A site that mixes greasy and charged side chains poses a chemical problem: a binder has to cover the hydrophobic surface without stripping nearby charges of water and leaving them unpaired. The site here, on a YopX protein domain-containing protein from Megasphaera, was such a mixture, and the binder was a 63-residue helical minibinder. All structures and binding outcomes were computed predictions, not measurements.

Target sequence: MDTQWIDYRAWHHDKKVMIHVSEIDFRKHRIKGRAKDEVISARFDEVTLMPWTTYYDDSHDDVMIYEGDIVEVTHKDMKKRFVIDNEMGILLARCIADDLYPFVTFDLAMLLDDDERIKVIGNAYENPELLEMKEV

Starting binder: MNRIKDKKLRERATYLINRALAFVIFGDVEGLEETMAQVRETLKDHPDDYKYFMEELDKRLNP

The predicted pose of the binder on its target:
């Protein structure tokens, strides 16, 4: 049975690296994974876990969309940025850097319509500069 | 859309409110007008559900 719905990324707060998780130990509260050439083991409180949403972006590379990702959504000739978040178990895209609608959220699945093109442009941990409003 | 009791209406309203939100956010007036016409038609015999839809849309735009 194919169970490709489970994949995690973990941001290590102190090391400032993104870990591609290979093991999660729920009894010991630890994760283990790879960051570039290094295997890293960390406690749950040392990382922020980011599940894969099970969705891919619309880029040529079909980039996996994780919680914490920053995406650019194009509708006709308009572009908006969203951060992918989870609120009480619901996958949401939250508007960022928008002076009219700074707090509006969407069900992520509704932004994957044929009329919209979604592209991962970074994440809130490696690319915090993408969260800032530019017109202020 | 939990307060809409009819399952088919609830599913349709859920789709429509997300489309309306998207069109508002992107400034697509034509898309929004088309979506709101569909809301009125879908809920024409369900005025309490229509009122709830409009309240929910406003809340999502102004959380």
């Amino acid at each position: 049975m194919d169970t490709q719905w489970i994949d995690y990324r973990a941001w290590h707060h102190d090391k400032k690296v993104m870990i591609h998780v290979s093991e999660i130990d729920f009894r010991k509260h630890r994760i283990k994974g790879r960051a570039k050439d290094e295997v890293i083991s960390a406690r749950f409180d040392e990382v922020t876990l980011m599940p894969w949403t099970t969705y891919y972006d619309d880029s040529h590379d079909d980039v996996m969309i994780y919680e914490g990702d920053i995406v650019e959504v194009t509708h006709k000739d308009m572009k908006k940025r969203f951060v992918i978040d989870n609120e009480m178990g619901i996958l949401l895209a939250r508007c960022i850097a928008d002076d009219l609608y700074p707090f509006v959220t969407f069900d992520l699945a509704m932004l994957l319509d044929d009329d919209e093109r979604i592209k991962v442009i970074g994440n809130a941990y490696e690319n915090p500069e993408l969260l800032e409003m530019k017109e202020v | 859309m939990n307060r809409i009791k009819d399952k088919k209406l609830r599913e349709r309203a859920t789709y429509l409110i997300n489309r309306a939100l998207a069109f508002v956010i992107f400034g697509d007036v034509e898309g929004l007008e088309e979506t709101m016409a569909q809301v009125r038609e879908t809920l024409k015999d369900h005025p309490d559900d229509y009122k709830y839809f409009m309240e929910e849309l406003d809340k999502r735009l102004n959380p």

The binder's first helix laid Leu21, Ala22, Ile25 and Phe26 across a target surface that included Phe82 and Phe106. On either side, binder Arg19 paired with target Glu116, and binder Asp28 with target Lys76. A script chose the swaps, and each variant was built from and compared with the best design so far, called the reference.

Phenylalanine 26 to methionine with leucine 61 to isoleucine made for an essentially unchanged binder in the prediction. Met26 kept most of the ring's neighbours, including target Val73, Met78 and Phe82, and Ile61 still met target Tyr101. Similar hydrophobic side chains apparently sufficed, and the starting design remained the reference.

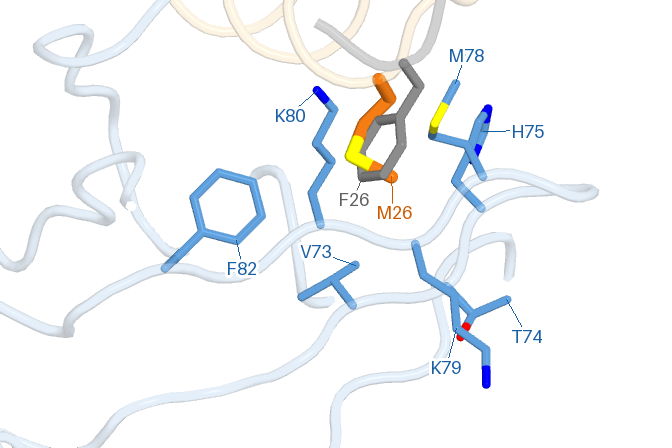
Phenylalanine 26 to methionine, with the old side chain gray, the new one orange, and target residues including Val73, Met78 and Phe82 blue. These views use one predicted model apiece and draw its polar contacts as dashes; only those that persist from model to model count as bonds in the text.

When arginine 19 to glutamine and aspartate 28 to histidine were introduced, predicted binding weakened. The swaps removed the charges that had paired with target Glu116 and Lys76. Either loss could have mattered, but the variant could not be placed reliably on the target.

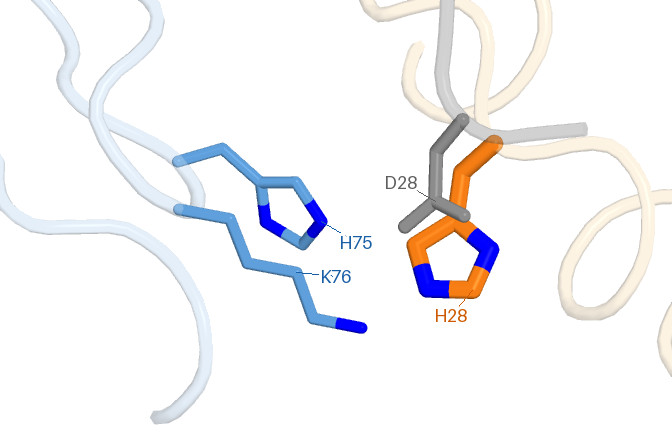
Aspartate 28 to histidine beside target His75 and Lys76.

Per the model, asparagine 18 to leucine with phenylalanine 26 to leucine probably lowered affinity. Binder Asn18 had touched target Met110, and Phe26 had nestled among target Val73, His75 and Phe82. The new arrangement was uncertain, so contacts could not explain the decline or assign it to either leucine.

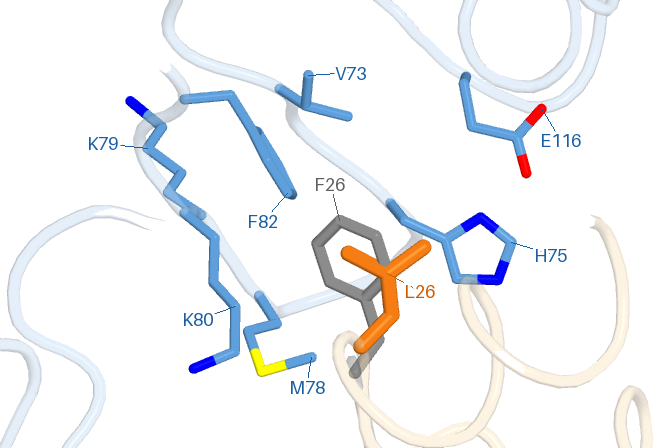
Phenylalanine 26 to leucine near target Val73, His75 and Phe82.

The variant with tyrosine 15 to asparagine and isoleucine 25 to tryptophan was predicted to bind less avidly than the reference. Binder Tyr15 had only grazed the target, whereas Ile25 had sat among target Lys80, Tyr101, Val104 and Phe106. Tryptophan may have been too bulky there, though no dependable complex emerged to show it.

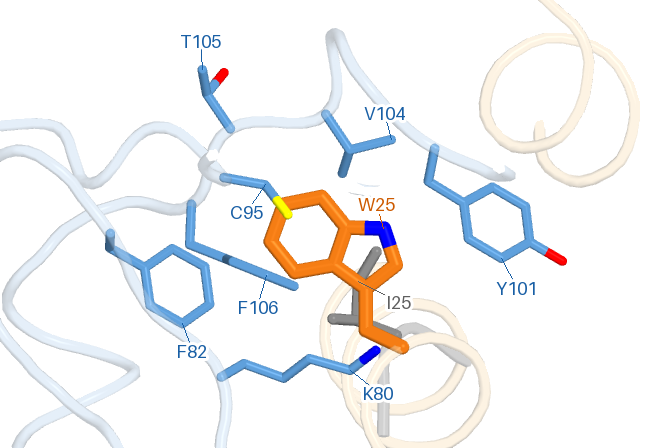
Isoleucine 25 to tryptophan with target Tyr101, Val104 and Phe106.

With arginine 19 to lysine and valine 24 to alanine, the binder's modelled hold was about the same. Lys19 paired with target Asp113 and Asp115 instead of Glu116, suggesting that this acidic stretch offered a positive charge several partners. Ala24 only brushed target Tyr101, where valine had packed. Neither swap was kept.

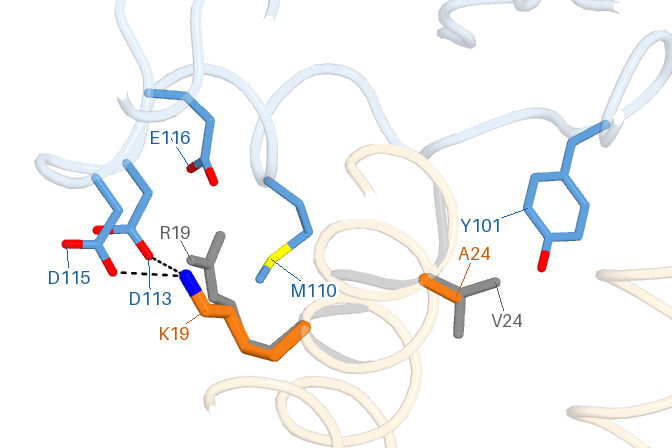
Arginine 19 to lysine and valine 24 to alanine with target Tyr101, Asp113, Asp115 and Glu116.

Isoleucine 17 to leucine with alanine 22 to lysine greatly enhanced predicted recognition of the target. Binder position 17 made no lasting contact before or after. Ala22 had touched only target Phe106, but Lys22 also lay along Leu111, hydrogen-bonded to the backbone of Met110 and Leu111, and formed salt bridges with Asp113, Asp114 and Glu116. Lysine was the likelier contributor, since its hydrocarbon stem could cover hydrophobic surface while its charged tip reached the acids. Both swaps entered the reference.

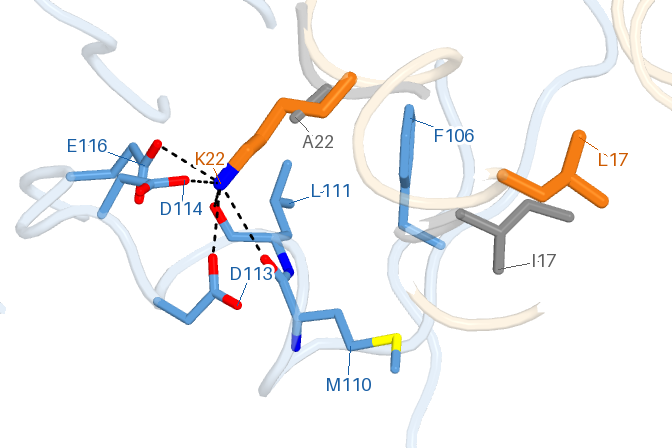
Alanine 22 to lysine and isoleucine 17 to leucine with target Phe106, Leu111, Asp113, Asp114 and Glu116.

Phenylalanine 26 to tyrosine with arginine 60 to histidine made for a binder computed to be about as good as this new reference. Tyr26 occupied much the same patch and added a hydrogen bond to the backbone of target Val73, while His60 lost arginine's bond to the backbone of target Thr105. The effects may have cancelled or both been small, and the reference stood.

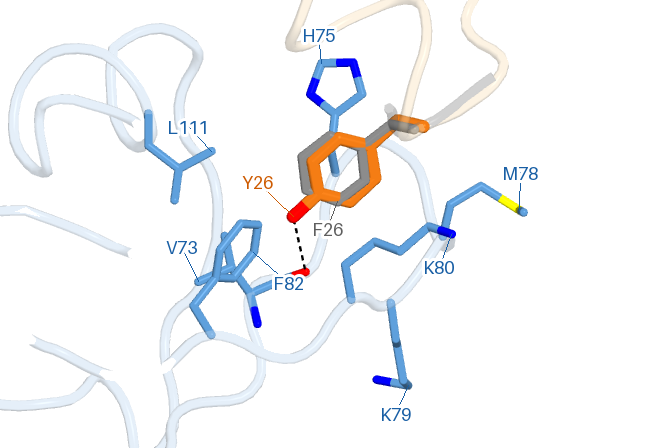
Phenylalanine 26 to tyrosine among target Val73, His75, Met78 and Phe82.

When lysine 22 to arginine and phenylalanine 26 to aspartate were introduced, predicted binding fell sharply. No trustworthy placement resulted. Aspartate would put a charge where the ring had covered target Val73, Met78 and Phe82, and arginine may have fitted lysine's niche poorly.

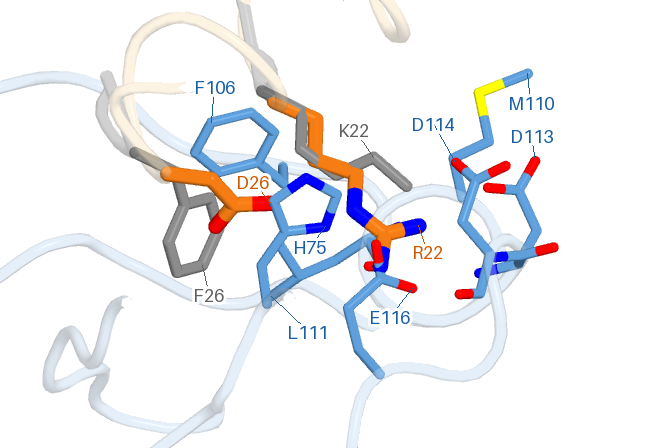
Lysine 22 to arginine and phenylalanine 26 to aspartate, overlaid on the reference's pose, with target His75, Phe106 and Glu116.

Per the model, tyrosine 15 to methionine with phenylalanine 23 to isoleucine lowered affinity a great deal. In the reference, the two rings had rested on target Met110 and His75 respectively, and neither replacement held a steady contact. Binder Arg19 also lost its salt bridge to target Asp113. One or both rings may have steadied the helix.

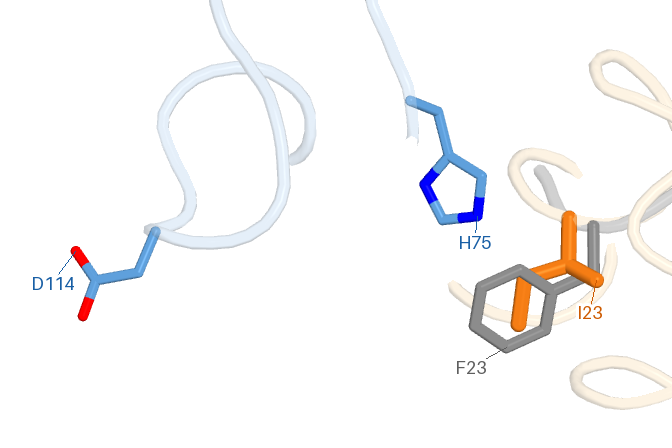
Phenylalanine 23 to isoleucine with target His75 and Asp114.

The variant with asparagine 18 to methionine and glutamate 30 to glutamine was expected to bind about as well as the reference. Met18 reached target Phe106 as well as Met110, while Gln30 gave up a marginal contact with target Lys76. The added hydrophobic contact brought no evident net gain, and the variant was set aside.

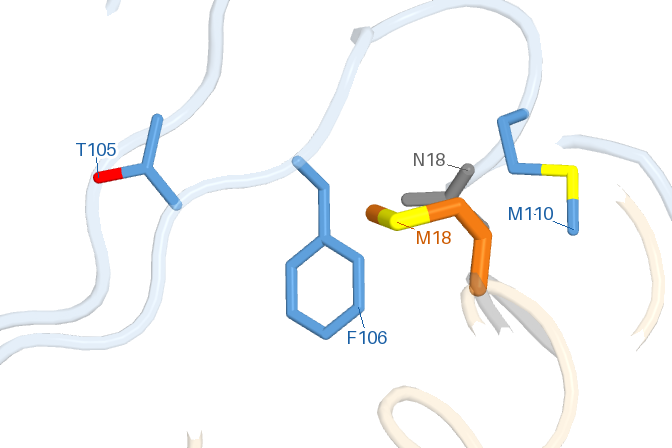
Asparagine 18 to methionine near target Thr105, Phe106 and Met110.

With phenylalanine 23 to arginine and phenylalanine 26 to tryptophan, the binder's predicted hold was far weaker. Both original rings had touched target His75. Arginine may have been a poor partner there, or tryptophan too large for the neighbouring patch, but the modelled complex was too uncertain to tell.

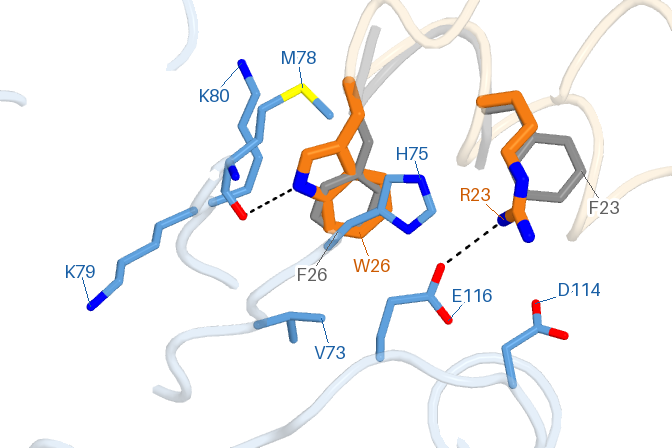
Phenylalanine 26 to tryptophan and phenylalanine 23 to arginine with target Val73, His75 and Met78.

Lysine 22 to histidine with aspartate 28 to tryptophan severely impaired modelled recognition. His22, shorter and mostly neutral, hydrogen-bonded to target Glu116 but made none of lysine's salt bridges. Trp28 still touched target His75 but lost the hydrogen bond to it and the salt bridge to target Lys76. Losing charge pairs on both sides of the site plausibly explained the drop.

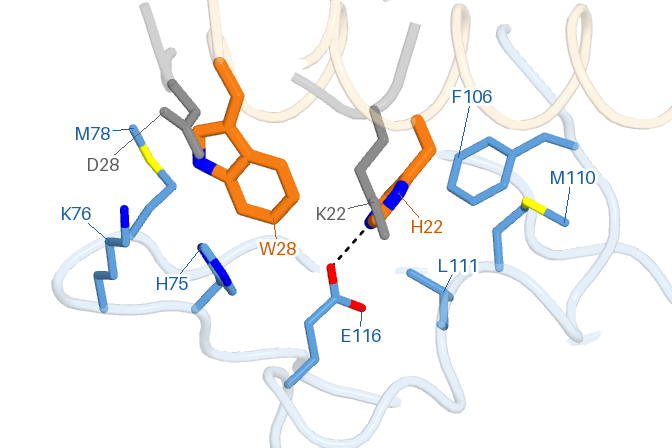
Lysine 22 to histidine and aspartate 28 to tryptophan with target His75, Lys76, Phe106 and Glu116.

Isoleucine 25 to alanine with phenylalanine 26 to leucine made for a better predicted binder. Ala25 touched target Phe82 and Phe106, and Leu26 met target His75, Lys80, Phe82 and Glu116. Several old contacts disappeared, but smaller side chains may have let the helix settle more comfortably. Leu26 had earlier appeared in a poorer variant, so its value may have depended on its neighbours, or the accompanying swaps may have decided both outcomes. This pair was carried forward.

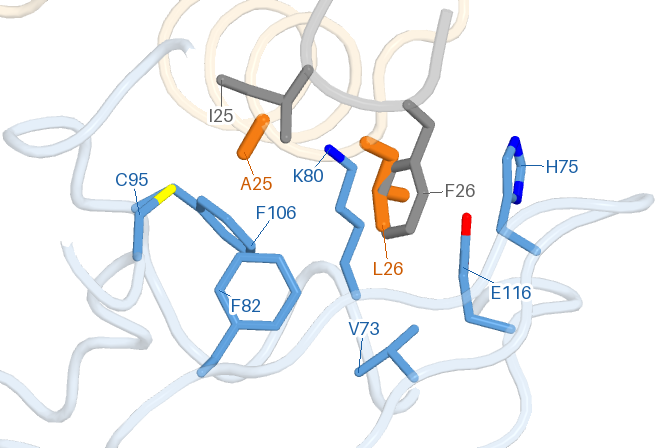
Phenylalanine 26 to leucine and isoleucine 25 to alanine with target His75, Lys80, Phe82 and Phe106.

When arginine 19 to methionine and lysine 22 to arginine were introduced, computed binding weakened greatly. Binder position 19 barely reached the target with either side chain. Arg22 still lay against target Phe106, Met110 and Leu111 and paired with Asp114 and Glu116, so the contacts did not explain so large a loss.

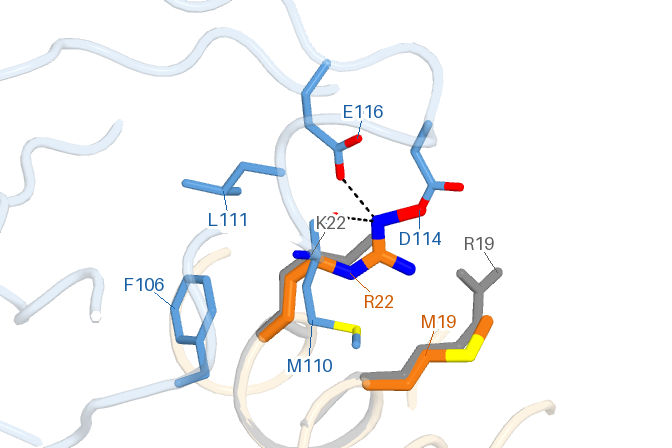
Lysine 22 to arginine and arginine 19 to methionine with target Met110, Asp114 and Glu116.

Per the model, lysine 22 to tyrosine with glutamate 30 to aspartate probably reduced affinity. Tyr22 preserved lysine's packing but offered target Glu116 a hydrogen bond in place of a salt bridge. Binder position 30 had hardly touched the target, making the missing positive charge the likelier cause.

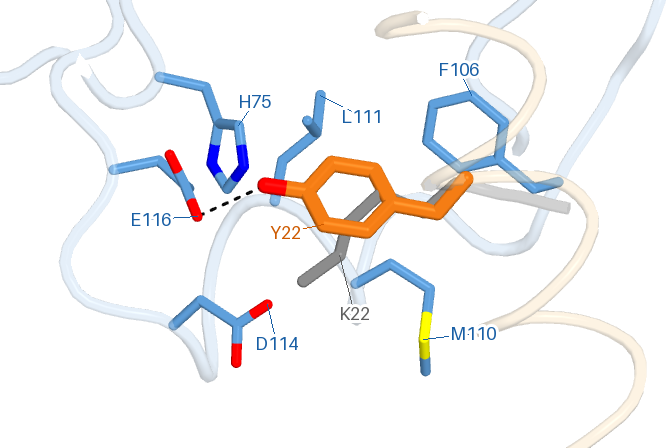
Lysine 22 to tyrosine with target Phe106, Met110, Leu111 and Glu116.

The variant with valine 24 to alanine and aspartate 49 to tyrosine was predicted to bind more avidly, and became the reference. Ala24 stayed against target Tyr101, and Tyr49, in the binder's third helix, made no stable target contact. Binder Asp28 newly touched target Met78, but the contacts gave no clear explanation, and Ala24 had previously been part of a neutral variant.

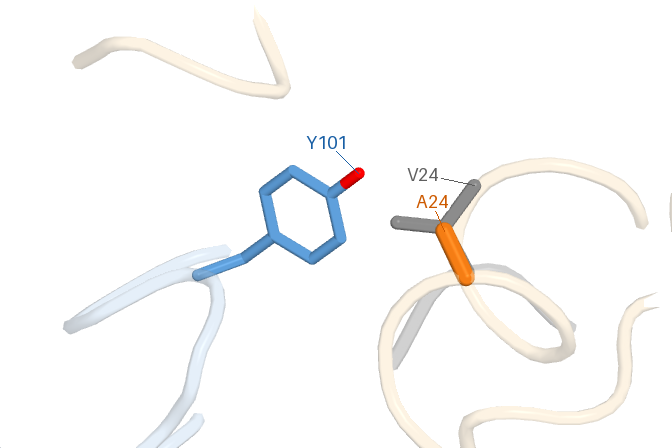
Valine 24 to alanine beside target Tyr101.

With lysine 22 to arginine and aspartate 28 to glutamate, the binder's modelled hold was much weaker. Arg22 still paired with target Glu116, and Glu28 with target Lys76. However, position 22 no longer packed against target Leu111, nor position 28 against target Met78, suggesting that the longer side chains kept the charges but spoiled the fit.

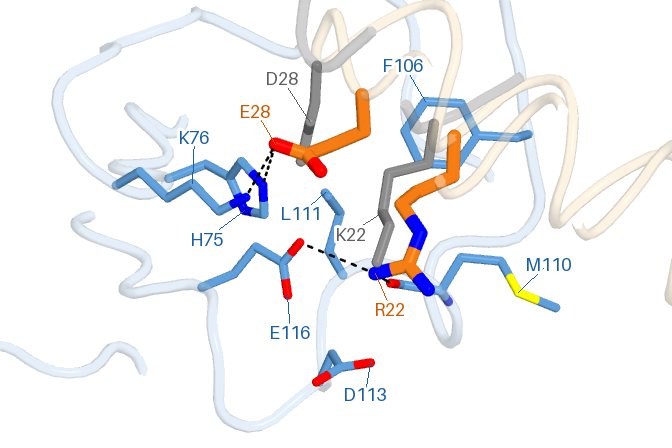
Lysine 22 to arginine and aspartate 28 to glutamate with target His75, Lys76, Leu111 and Glu116.

The best design overall carried Leu17, Lys22, Ala24, Ala25, Leu26 and Tyr49. It was predicted to bind far better than the starting design, with a confidently modelled interface.

Final binder: MNRIKDKKLRERATYLLNRALKFAALGDVEGLEETMAQVRETLKDHPDYYKYFMEELDKRLNP

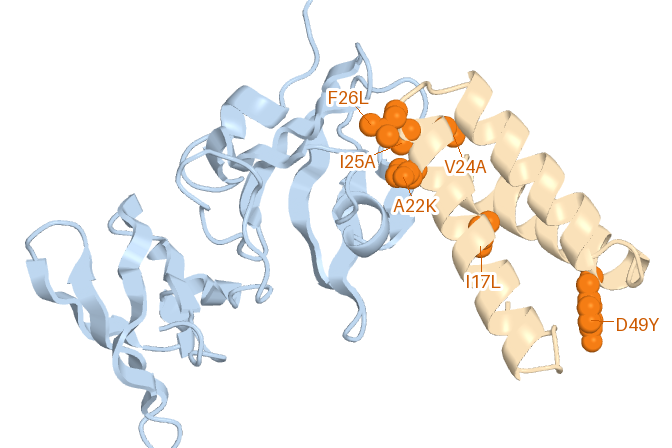
The final complex, with the target pale blue, the binder pale orange, and side chains that differ from the start as orange spheres.

The predictions favored, above all, lysine at binder position 22, with its stem across target Phe106, Met110 and Leu111 and its charge beside Glu116. They also favored a short acid, Asp28, facing target His75 and Lys76. Between these anchors, the preferred binder had compact hydrophobic side chains: Ala24 against target Tyr101, and Ala25 with Leu26 around target Phe82. Binder Tyr15, Asn18, Leu21, Arg60 and Leu61 completed the interface, with some substitution tolerated at positions 18, 60 and 61.

The predictions disfavored every variant that replaced binder Lys22 or Asp28, even with a like charge. They also went against variants with tryptophan at 25 or 26, aspartate at 26, or the joint loss of the rings at 15 and 23. Because all swaps came in pairs, the patterns that recurred at positions 22 and 28 were the firmest guide.